# Nanobody design against TfoX

The target is the competence protein TfoX from Bacteroidota, possibly a single domain of it. The site combines two helical stretches and the tail of the chain. All structures and outcomes here are computed predictions, and none comes from an experiment.

Target sequence: MEELSKLPNIGKTLAEKLVLIGIENASQLRNTGTENVFIRLKTVDKDACINMLCAIEGAILGIRWHDLEKVRKEELKAFFRMTNIS

Starting nanobody: QVQLVESGGGLVQAGDSLTLSCAASGRLDSVAYYGWFRQHPGKEREFVASILVRTGRTYYADSVKGRFTISRDDVKNMVYLQMNSLKPEDTAVYYCAALVRETDGGEVYFDDYWGQGTQVTVSS

Backbone model:
């Protein structure tokens, strides 16, 4: 099984949380998709942050998250805000 | 400035379907997302569904996936939540929300706008 921590942006802490929600490898991560992974992640980590959301997207794309396209970063910020409204 | 008005709530029985509507008005050209949230008695509001205006992509909380569908009519500026196979645990006040993209000095941020909510009660 491919180690999640070998992907860019994903350290040990985030990898452990992903395993908790049933995401064990890069293929599962990619197939689930960034926003859907984050929705699941919030069920086990109420403090999941925008940096985790961007880290997941960058990991799927194989790039550092600061290299995400501007439009996509804005969409993820909006998504984060949308899911953290309370 | 965005105004949102929900309608379509009511009392239904478990297994029933119900459609919620949200009429949006005001300055809608910069809305990034529309969404539905719900608030159970004594609990915080929780995410139900959202739709990304630019692409039409939709996202759902796991608890409603497969039963609820968010959609939009961009001609009428309506947002819908089709709720099928309703369960007593879906009982809540449902809120429509819009997330509007703003720019200040080159920095992008988002303002959220909310309706007043509509009650959905599902009896067993």
């Amino acid at each position: 099984m491919e180690e999640l921590s070998k992907l860019p942006n994903i350290g040990k802490t985030l990898a452990e949380k992903l395993v908790l929600i049933g995401i064990e490898n890069a293929s599962q991560l990619r197939n689930t998709g960034t926003e859907n992974v984050f929705i699941r992640l919030k069920t086990v980590d109420k403090d999941a942050c925008i940096n985790m959301l961007c880290a997941i997207e960058g990991a799927i794309l194989g790039i550092r998250w600061h290299d995400l396209e501007k439009v996509r970063k804005e969409e993820l910020k909006a998504f984060f805000r949308m899911t953290n409204i309370s | 400035q965005v105004q949102l008005v929900e309608s379509g709530g009511g009392l239904v029985q478990a297994g029933d379907s119900l459609t919620l509507s949200c009429a949006a008005s005001g300055r809608l050209d910069s809305v990034a997302y529309y969404g539905w949230f719900r608030q159970h008695p004594g609990k915080e509001r929780e995410f139900v569904a959202s739709i990304l205006v630019r692409t039409g992509r939709t996202y759902y909380a796991d608890s409603v996936k497969g039963r609820f569908t968010i959609s939009r009519d961009d001609v009428k500026n309506m947002v819908y939540l089709q709720m099928n196979s309703l369960k007593p645990e879906d009982t809540a006040v449902y809120y429509c929300a819009a997330l509007v993209r703003e720019t200040d000095g080159g920095e992008v941020y988002f303002d959220d706008y909310w309706g007043q909510g509509t009650q959905v009660t599902v009896s067993s």

Numbering runs sequentially along each chain, without an antibody scheme. The target's helices present a hydrophobic patch of Ile39, Ala78, Phe79 and Met82, bordered by the charged Glu35, Glu74, Glu75, Lys77 and Arg81. Its tail adds Ile85 and Ser86.

Each round mutates the best nanobody so far, called the incumbent. Mutations always come in groups, so explanations are inferences.

## 1. Tyr33Lys and Asp112Glu

Tyr33, in CDR1, lies against the target's Ala78, Phe79 and Met82. Asp112, in CDR3, forms a salt bridge with the target's Arg81 and touches its Ile85. Versus the incumbent, the variant is predicted to bind far worse.

No reliable pose emerges. Glutamate preserves the charge at 112, so the likelier problem is lysine bringing a charge to a hydrophobic patch.

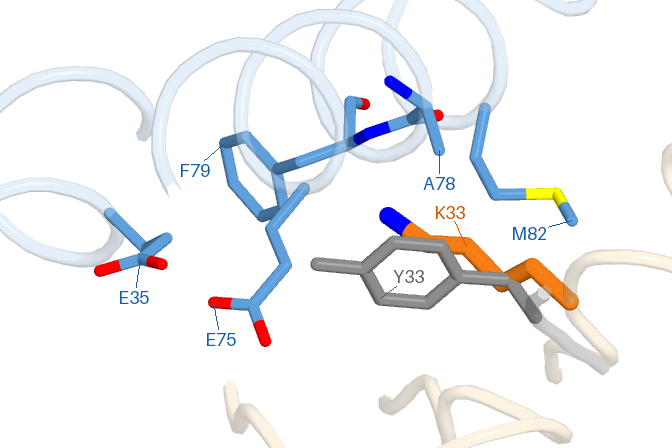
Tyr33Lys near the target's Ala78, Phe79 and Met82, with the old side chain gray, the new one orange and target residues blue. Here and below, any dashes link polar atoms that lie close in one sampled model; some don't hold up in repeat predictions, and the text doesn't count them.

## 2. Val108Ile and Phe110Met

In CDR3, Val108 touches the target's Glu74, while Phe110 rests on its Lys77 and Ala78 and makes a backbone hydrogen bond to its Arg81. The modelled complex is less tight than the incumbent's.

Ile108 keeps the same partner. Met110 touches the target's Glu74 and Ala78 but loses Lys77 and the hydrogen bond. A flexible chain may seat this loop less well than a flat ring.

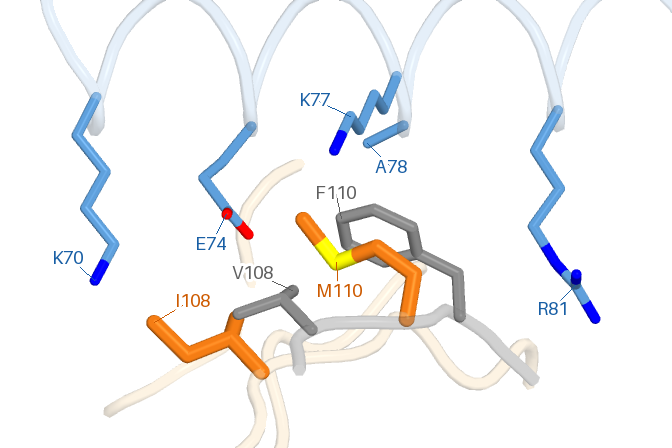
Phe110Met and Val108Ile beside the target's Glu74, Lys77, Ala78 and Arg81.

## 3. Tyr59Trp and Leu99Met

Tyr59, in CDR2, hydrogen-bonds to the target's Glu35 and lies against its Phe79. Leu99, in CDR3, meets the target's Ala78, Arg81 and Met82. With these mutations, predicted binding weakens.

Met99 keeps leucine's partners. Trp59 extends to the target's Asn36 and Ile39 but gives up the hydrogen bond. Neither that wider reach nor a new salt bridge from the nanobody's Arg57 to Glu35 appears to compensate.

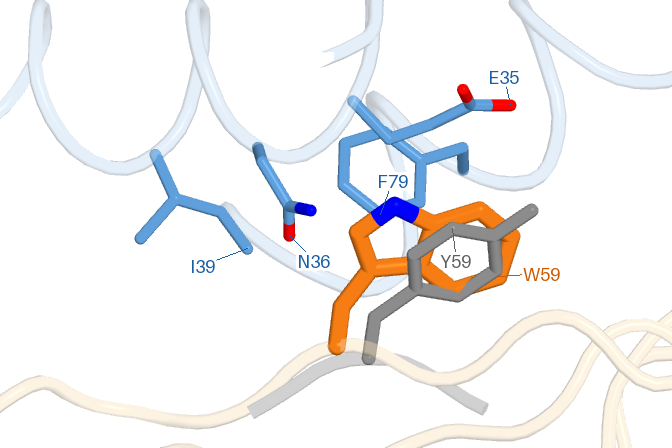
Tyr59Trp beside the target's Glu35, Asn36, Ile39 and Phe79.

## 4. Ser50Tyr, Phe110Tyr and Asp112Glu

Ser50, in CDR2, touches only the target's Met82. Phe110 and Asp112 both engage its Arg81. Versus the incumbent, this variant is predicted to bind better, and all three mutations carry forward.

Tyr50 spreads across the target's Phe79, Met82 and Thr83, plausibly filling space that serine leaves empty. Tyr110 retains the backbone hydrogen bond, and Glu112 keeps the salt bridge while reaching the backbone of the target's Ser86. Glutamate is thus acceptable here, which strengthens the case against Lys33 in round 1.

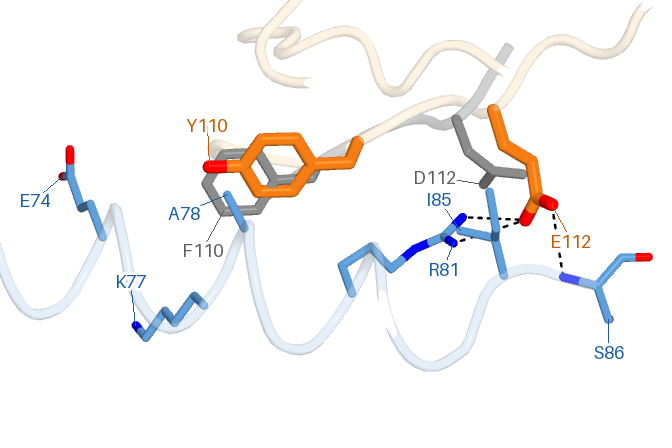
Phe110Tyr and Asp112Glu beside the target's Ala78, Arg81, Ile85 and Ser86.

## 5. Arg57Thr, Arg101Lys and Tyr110Glu

Arg57, in CDR2, has no stable partner. Arg101, in CDR3, pairs with the target's Glu74, and Tyr110 sits on its Ala78 and Arg81. The predicted complex is weaker than the incumbent's.

The nanobody shifts on the target. Thr57 and Glu110 make no lasting contact, and Lys101 only grazes the target's Glu74 and Ala78. Losing both ring and salt bridge probably loosens CDR3, despite the basic target residues available to glutamate.

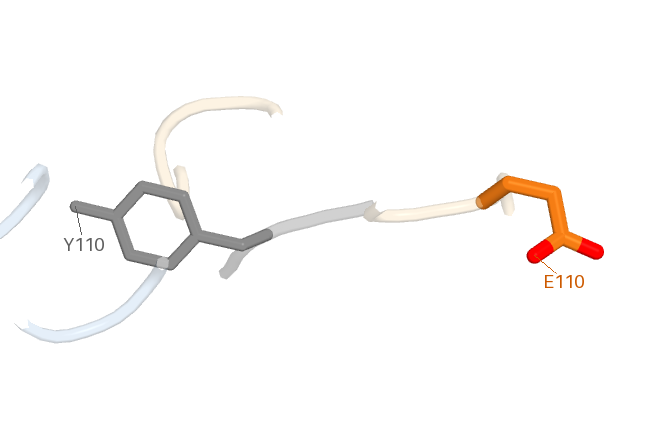
Tyr110Glu with the old binder laid onto the new pose, where no target residue is close enough to draw.

## 6. Tyr110Phe and Glu112Pro

Tyr110 lies on the target's Ala78 and Arg81, while Glu112 engages its Arg81, Ile85 and Ser86. With these mutations, predicted binding improves, and the variant becomes the incumbent.

The restored Phe110 regains the target's Lys77 and keeps the backbone hydrogen bond. Pro112 touches only the target's Ile85, so the salt bridge is dispensable in this setting. Proline may stiffen the loop, although the contacts alone do not explain the gain.

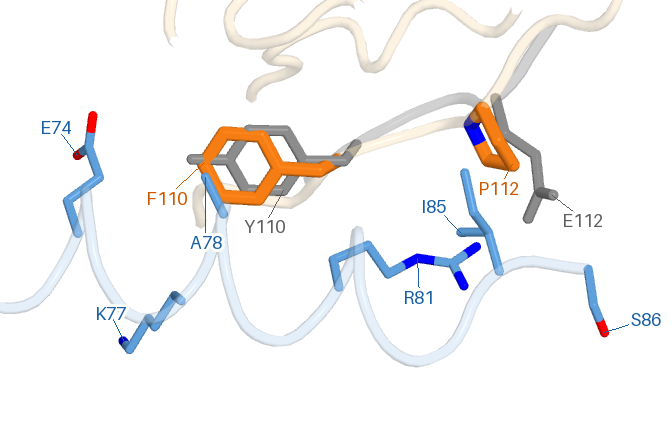
Tyr110Phe and Glu112Pro beside the target's Lys77, Ala78, Arg81 and Ile85.

## 7. Tyr33Val, Leu99Met and Phe110Leu

All three original side chains meet the target's Ala78, with Tyr33 and Leu99 also covering its Met82. Versus the incumbent, the variant is expected to bind far worse.

It cannot be placed with confidence. The replacements are all hydrophobic, which suggests that the size and shape of the two lost rings matter too.

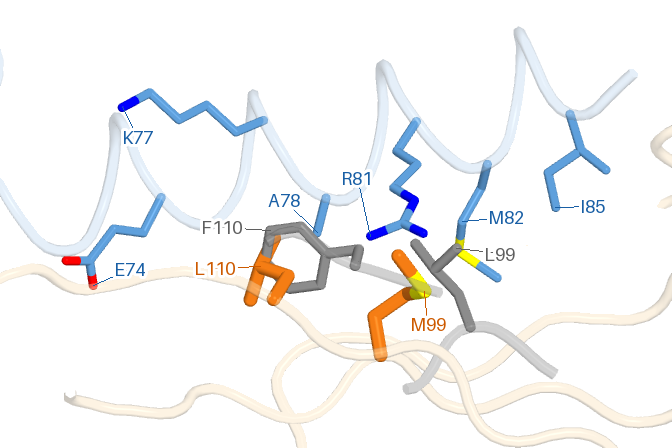
Phe110Leu and Leu99Met near the target's Lys77, Ala78, Arg81 and Met82.

## 8. Tyr33Trp and Pro112Trp

Tyr33 covers the target's hydrophobic patch, and Pro112 touches its Ile85. The complex is predicted to be far less tight than the incumbent's.

No dependable binding mode appears. Tryptophan could crowd the patch at 33 or disturb the loop at 112, and this round cannot separate the two.

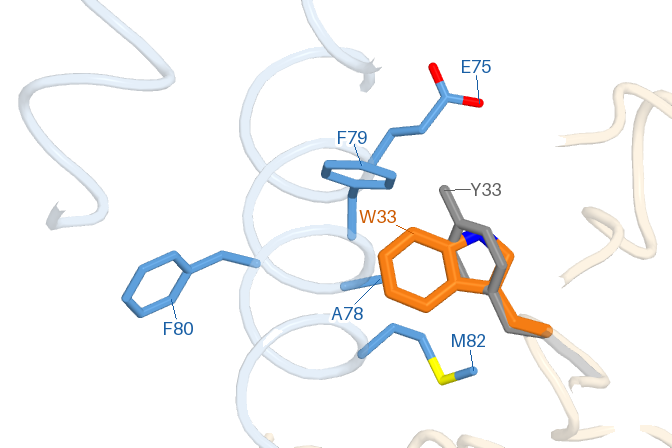
Tyr33Trp laid onto the earlier design's pose, near the target's Ala78, Phe79 and Met82.

## 9. Tyr33Phe and Arg54Lys

Tyr33 sits on the target's Ala78, Phe79 and Met82, and Arg54, in CDR2, forms a salt bridge with its Glu75. With these conservative mutations, predicted binding weakens sharply.

Phe33 keeps tyrosine's partners, but Lys54 loses the salt bridge and merely brushes the target's Val71. The nanobody's Tyr50 also leaves the target's Met82 for Glu35. Arginine's longer reach may be important, though the missing hydroxyl at 33 could contribute.

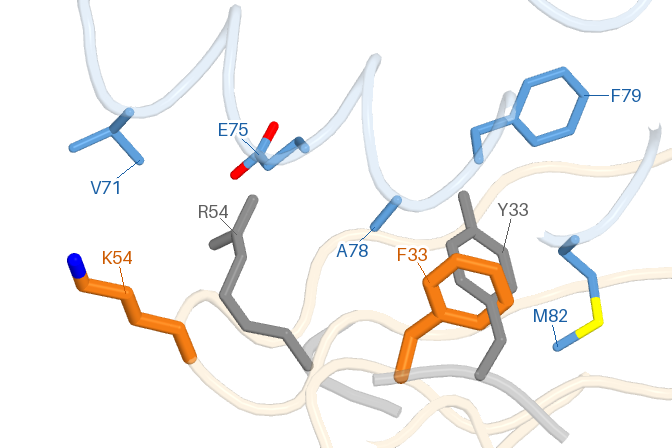
Tyr33Phe and Arg54Lys near the target's Val71, Glu75, Ala78, Phe79 and Met82.

## 10. Tyr50Ile and Thr103Val

Tyr50 contacts the target's Phe79, Met82 and Thr83, with a hydrogen bond to the Met82 backbone. Thr103, in CDR3, has no consistent partner. Versus the incumbent, the variant is predicted to bind better, and both mutations are kept.

Ile50 holds only the target's Phe79 and Met82, where a compact, branched side chain may fit more comfortably. Val103 also makes no steady contact, so any contribution from it is probably indirect.

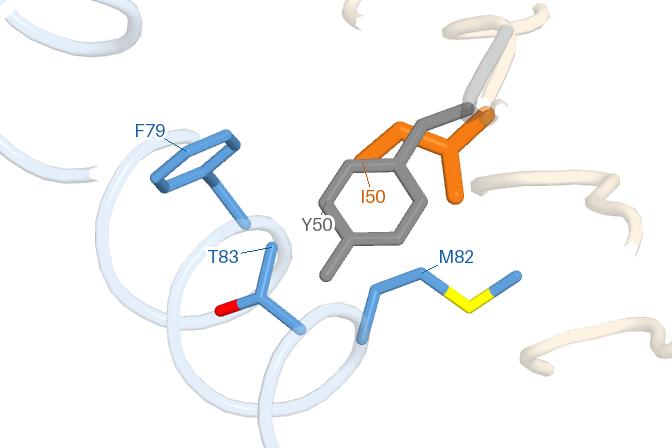
Tyr50Ile beside the target's Phe79, Met82 and Thr83.

## 11. Ile50Leu, Phe110Leu and Pro112Tyr

Ile50 meets the target's Phe79 and Met82, Phe110 spans its helix from Glu74 to Arg81, and Pro112 touches its Ile85. The computed complex is much weaker than the incumbent's.

Its orientation is uncertain. Leucine at 110 and a large ring at 112 echo rounds 7 and 8, so little can be concluded about Leu50.

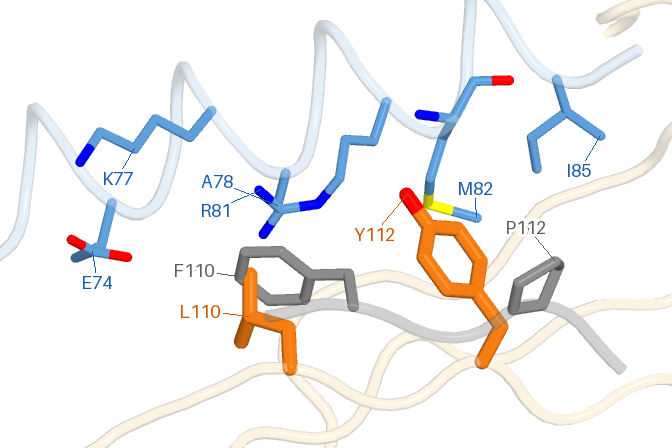
Phe110Leu and Pro112Tyr near the target's Lys77, Ala78, Arg81 and Ile85.

## 12. Ile50Val and Leu99Phe

Ile50 and Leu99 share the target's Met82, with the former also on its Phe79 and the latter on its Ala78 and Arg81. With these mutations, modelled binding weakens.

Val50 keeps isoleucine's partners. Phe99 trades the target's Ala78 for Ile85, which the nanobody's Pro112 no longer touches. The ring may displace its neighbour, while valine may fill its space less fully.

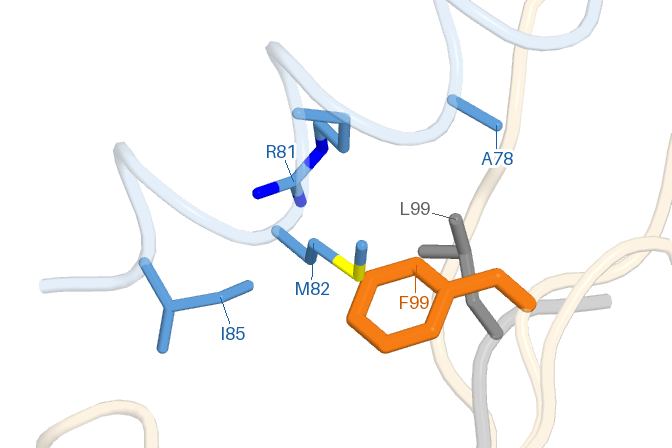
Leu99Phe beside the target's Ala78, Arg81, Met82 and Ile85.

## 13. Leu52Trp, Tyr59Asp and Val108Thr

Leu52, in CDR2, touches the target's Glu75, Tyr59 engages its Glu35 and Phe79, and Val108 rests on its Glu74. Versus the incumbent, the variant is predicted to bind far worse.

The prediction settles on no clear pose. Aspartate removes a ring and would face the target's Glu35 with a like charge. The bulk of Trp52 may add to the trouble.

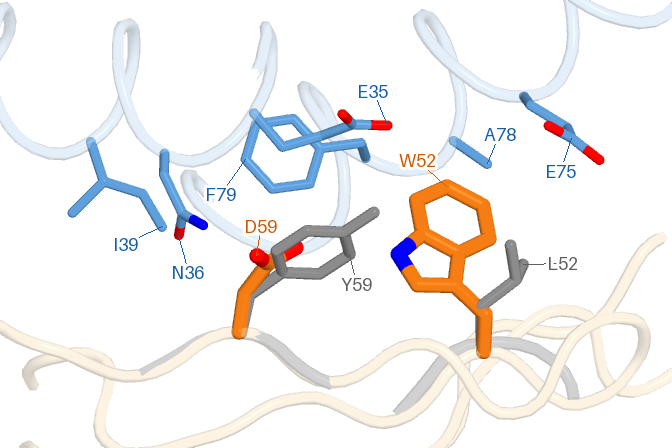
Tyr59Asp and Leu52Trp laid onto the earlier design's pose, near the target's Glu35, Glu75 and Phe79.

## 14. Tyr33Arg, Ile50Val and Tyr59Leu

These nanobody positions converge on the target's Phe79, and Tyr59 also hydrogen-bonds to its Glu35. The predicted complex is far less tight than the incumbent's.

No trustworthy arrangement results. The mutations probably dismantle the packing around Phe79, while leucine offers Glu35 no side-chain hydrogen bond.

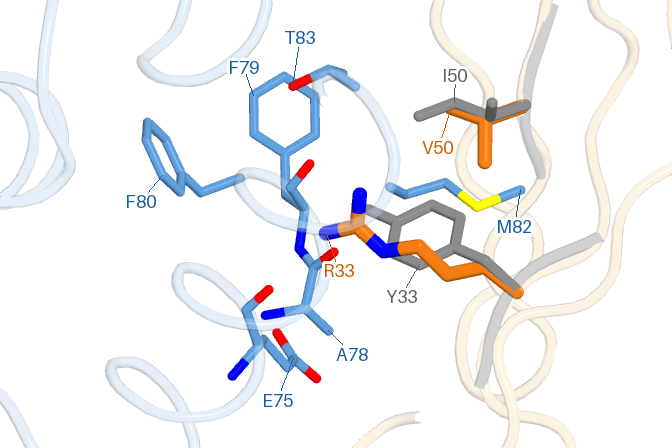
Tyr33Arg and Ile50Val laid onto the earlier design's pose, near the target's Ala78, Phe79 and Met82.

## 15. Arg54Tyr, Arg101Asp and Phe110Gln

Arg54 and Arg101 pair with the target's Glu75 and Glu74 respectively, and Phe110 lies along the same helix. With these mutations, predicted binding falls steeply.

The nanobody finds no convincing position. Neither salt bridge can survive, Asp101 would likely repel the target's Glu74, and glutamine lacks the ring's broad nonpolar face.

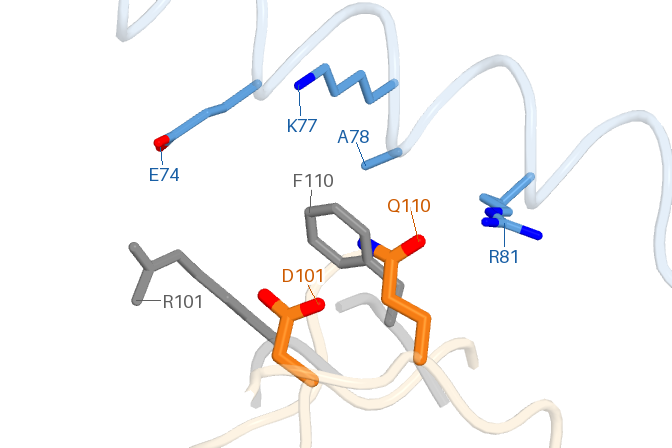
Phe110Gln and Arg101Asp near the target's Glu74, Lys77, Ala78 and Arg81.

## 16. Arg54Ile and Tyr59Glu

Arg54 pairs with the target's Glu75, and Tyr59 contacts its Glu35 and Phe79. Versus the incumbent, the variant is expected to bind much worse.

The pose is unresolved. Both mutations make CDR2 more negative opposite acidic target residues, a plausible mismatch.

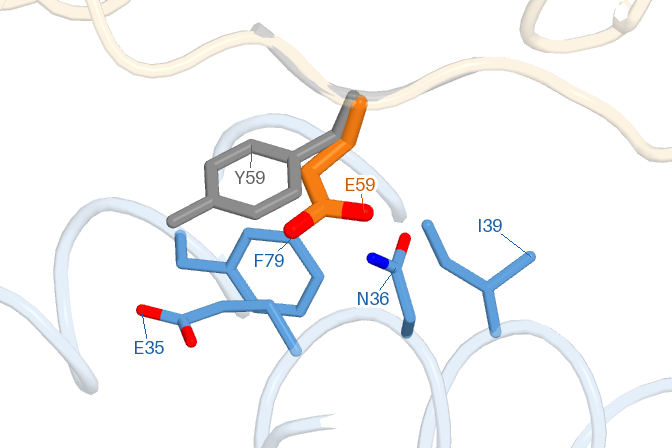
Tyr59Glu laid onto the earlier design's pose, near the target's Glu35, Asn36, Ile39 and Phe79.

## 17. Tyr34Phe and Ile50Ser

Tyr34, in CDR1, only skims the target's Met82, whereas Ile50 sits against both its Phe79 and Met82. The modelled complex is far weaker than the incumbent's.

Phe34 remains peripheral. Ser50, the starting residue, loses the target's Phe79, and the nanobody's Phe47 loses the target's Ile39. This supports a need for nonpolar bulk at 50, although Phe34 could act indirectly.

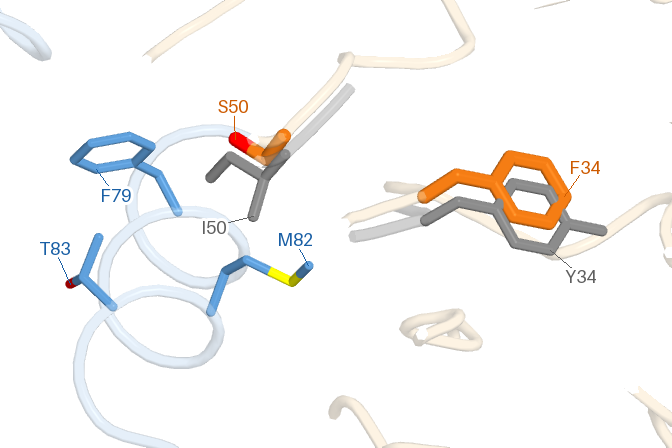
Ile50Ser and Tyr34Phe near the target's Phe79, Met82 and Thr83.

## 18. Tyr33Arg and Arg101Gln

Tyr33 occupies the target's hydrophobic patch, and Arg101 forms a salt bridge with its Glu74. With these mutations, predicted binding weakens greatly.

No credible docking is found. The variant probably suffers both from adding charge over the patch and from removing it beside the glutamate.

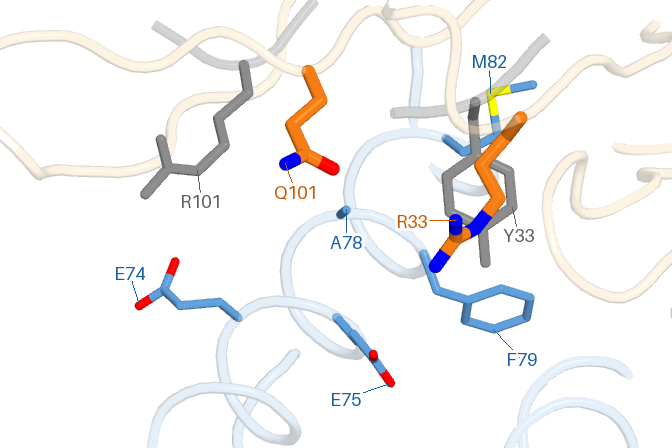
Tyr33Arg and Arg101Gln near the target's Glu74, Ala78, Phe79 and Met82.

## 19. Tyr59His and Val108His

Tyr59 spans the target's Glu35 and Phe79, and Val108 touches its Glu74. Versus the incumbent, the variant is predicted to bind far worse.

The pose moves. His59 hydrogen-bonds to the target's Glu35 and Asn36 but leaves Phe79, while His108 has no lasting partner. The nanobody's Tyr33 slides off the target's Ala78 and Met82. Hydrogen bonding at 59 seems unable to make up for the lost packing.

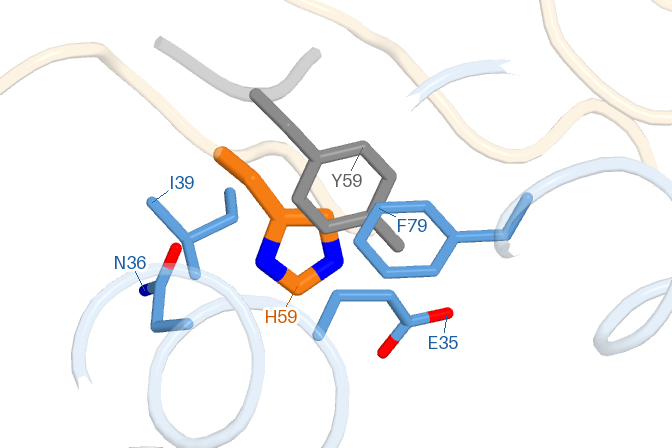
Tyr59His near the target's Glu35, Asn36, Ile39 and Phe79.

## What this target wants

The best design comes from round 10 and differs from the start by Ser50Ile, Thr103Val and Asp112Pro. It is predicted to bind far better than the starting nanobody, with a confidently modelled interface.

Final sequence: QVQLVESGGGLVQAGDSLTLSCAASGRLDSVAYYGWFRQHPGKEREFVAIILVRTGRTYYADSVKGRFTISRDDVKNMVYLQMNSLKPEDTAVYYCAALVREVDGGEVYFDPYWGQGTQVTVSS

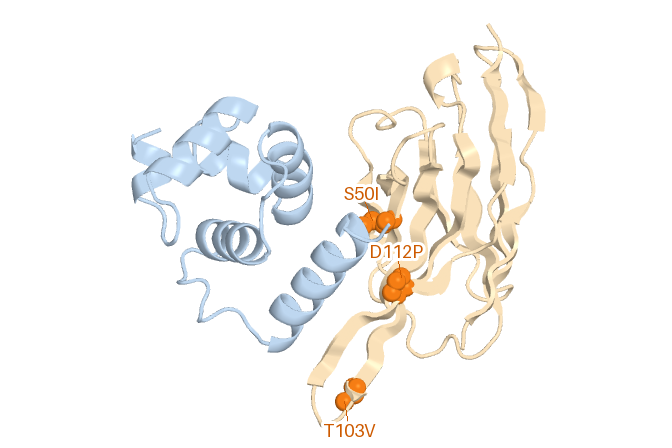
The final complex, with the target pale blue, the binder pale orange and side chains that differ from the start as orange spheres.

The predictions favor close nonpolar packing over the target's Ala78, Phe79 and Met82, supplied by the nanobody's Tyr33, Ile50 and Leu99. Every variant replacing Tyr33 fares far worse, though always alongside other mutations. At 110 they favor an aromatic ring, with phenylalanine in the best design, and a backbone hydrogen bond to the target's Arg81.

Along the acidic rim, they favor Arg54 opposite the target's Glu75 and Arg101 opposite its Glu74. Tyr59 suits its position by both hydrogen-bonding to the target's Glu35 and covering its Phe79. The nanobody's Pro112 and framework residues Phe37, Arg45 and Trp114 hold the target's tail, while its Phe47 covers the target's Ile39. The framework positions are untested.

The predictions disfavor charge at nanobody position 33, acids at 59 or 101, lysine in place of either paired arginine, nonaromatic residues at 110, and large rings at 99 or 112. Fit appears to matter more than added contacts, since both improvements after round 4 give up polar bonds to the target.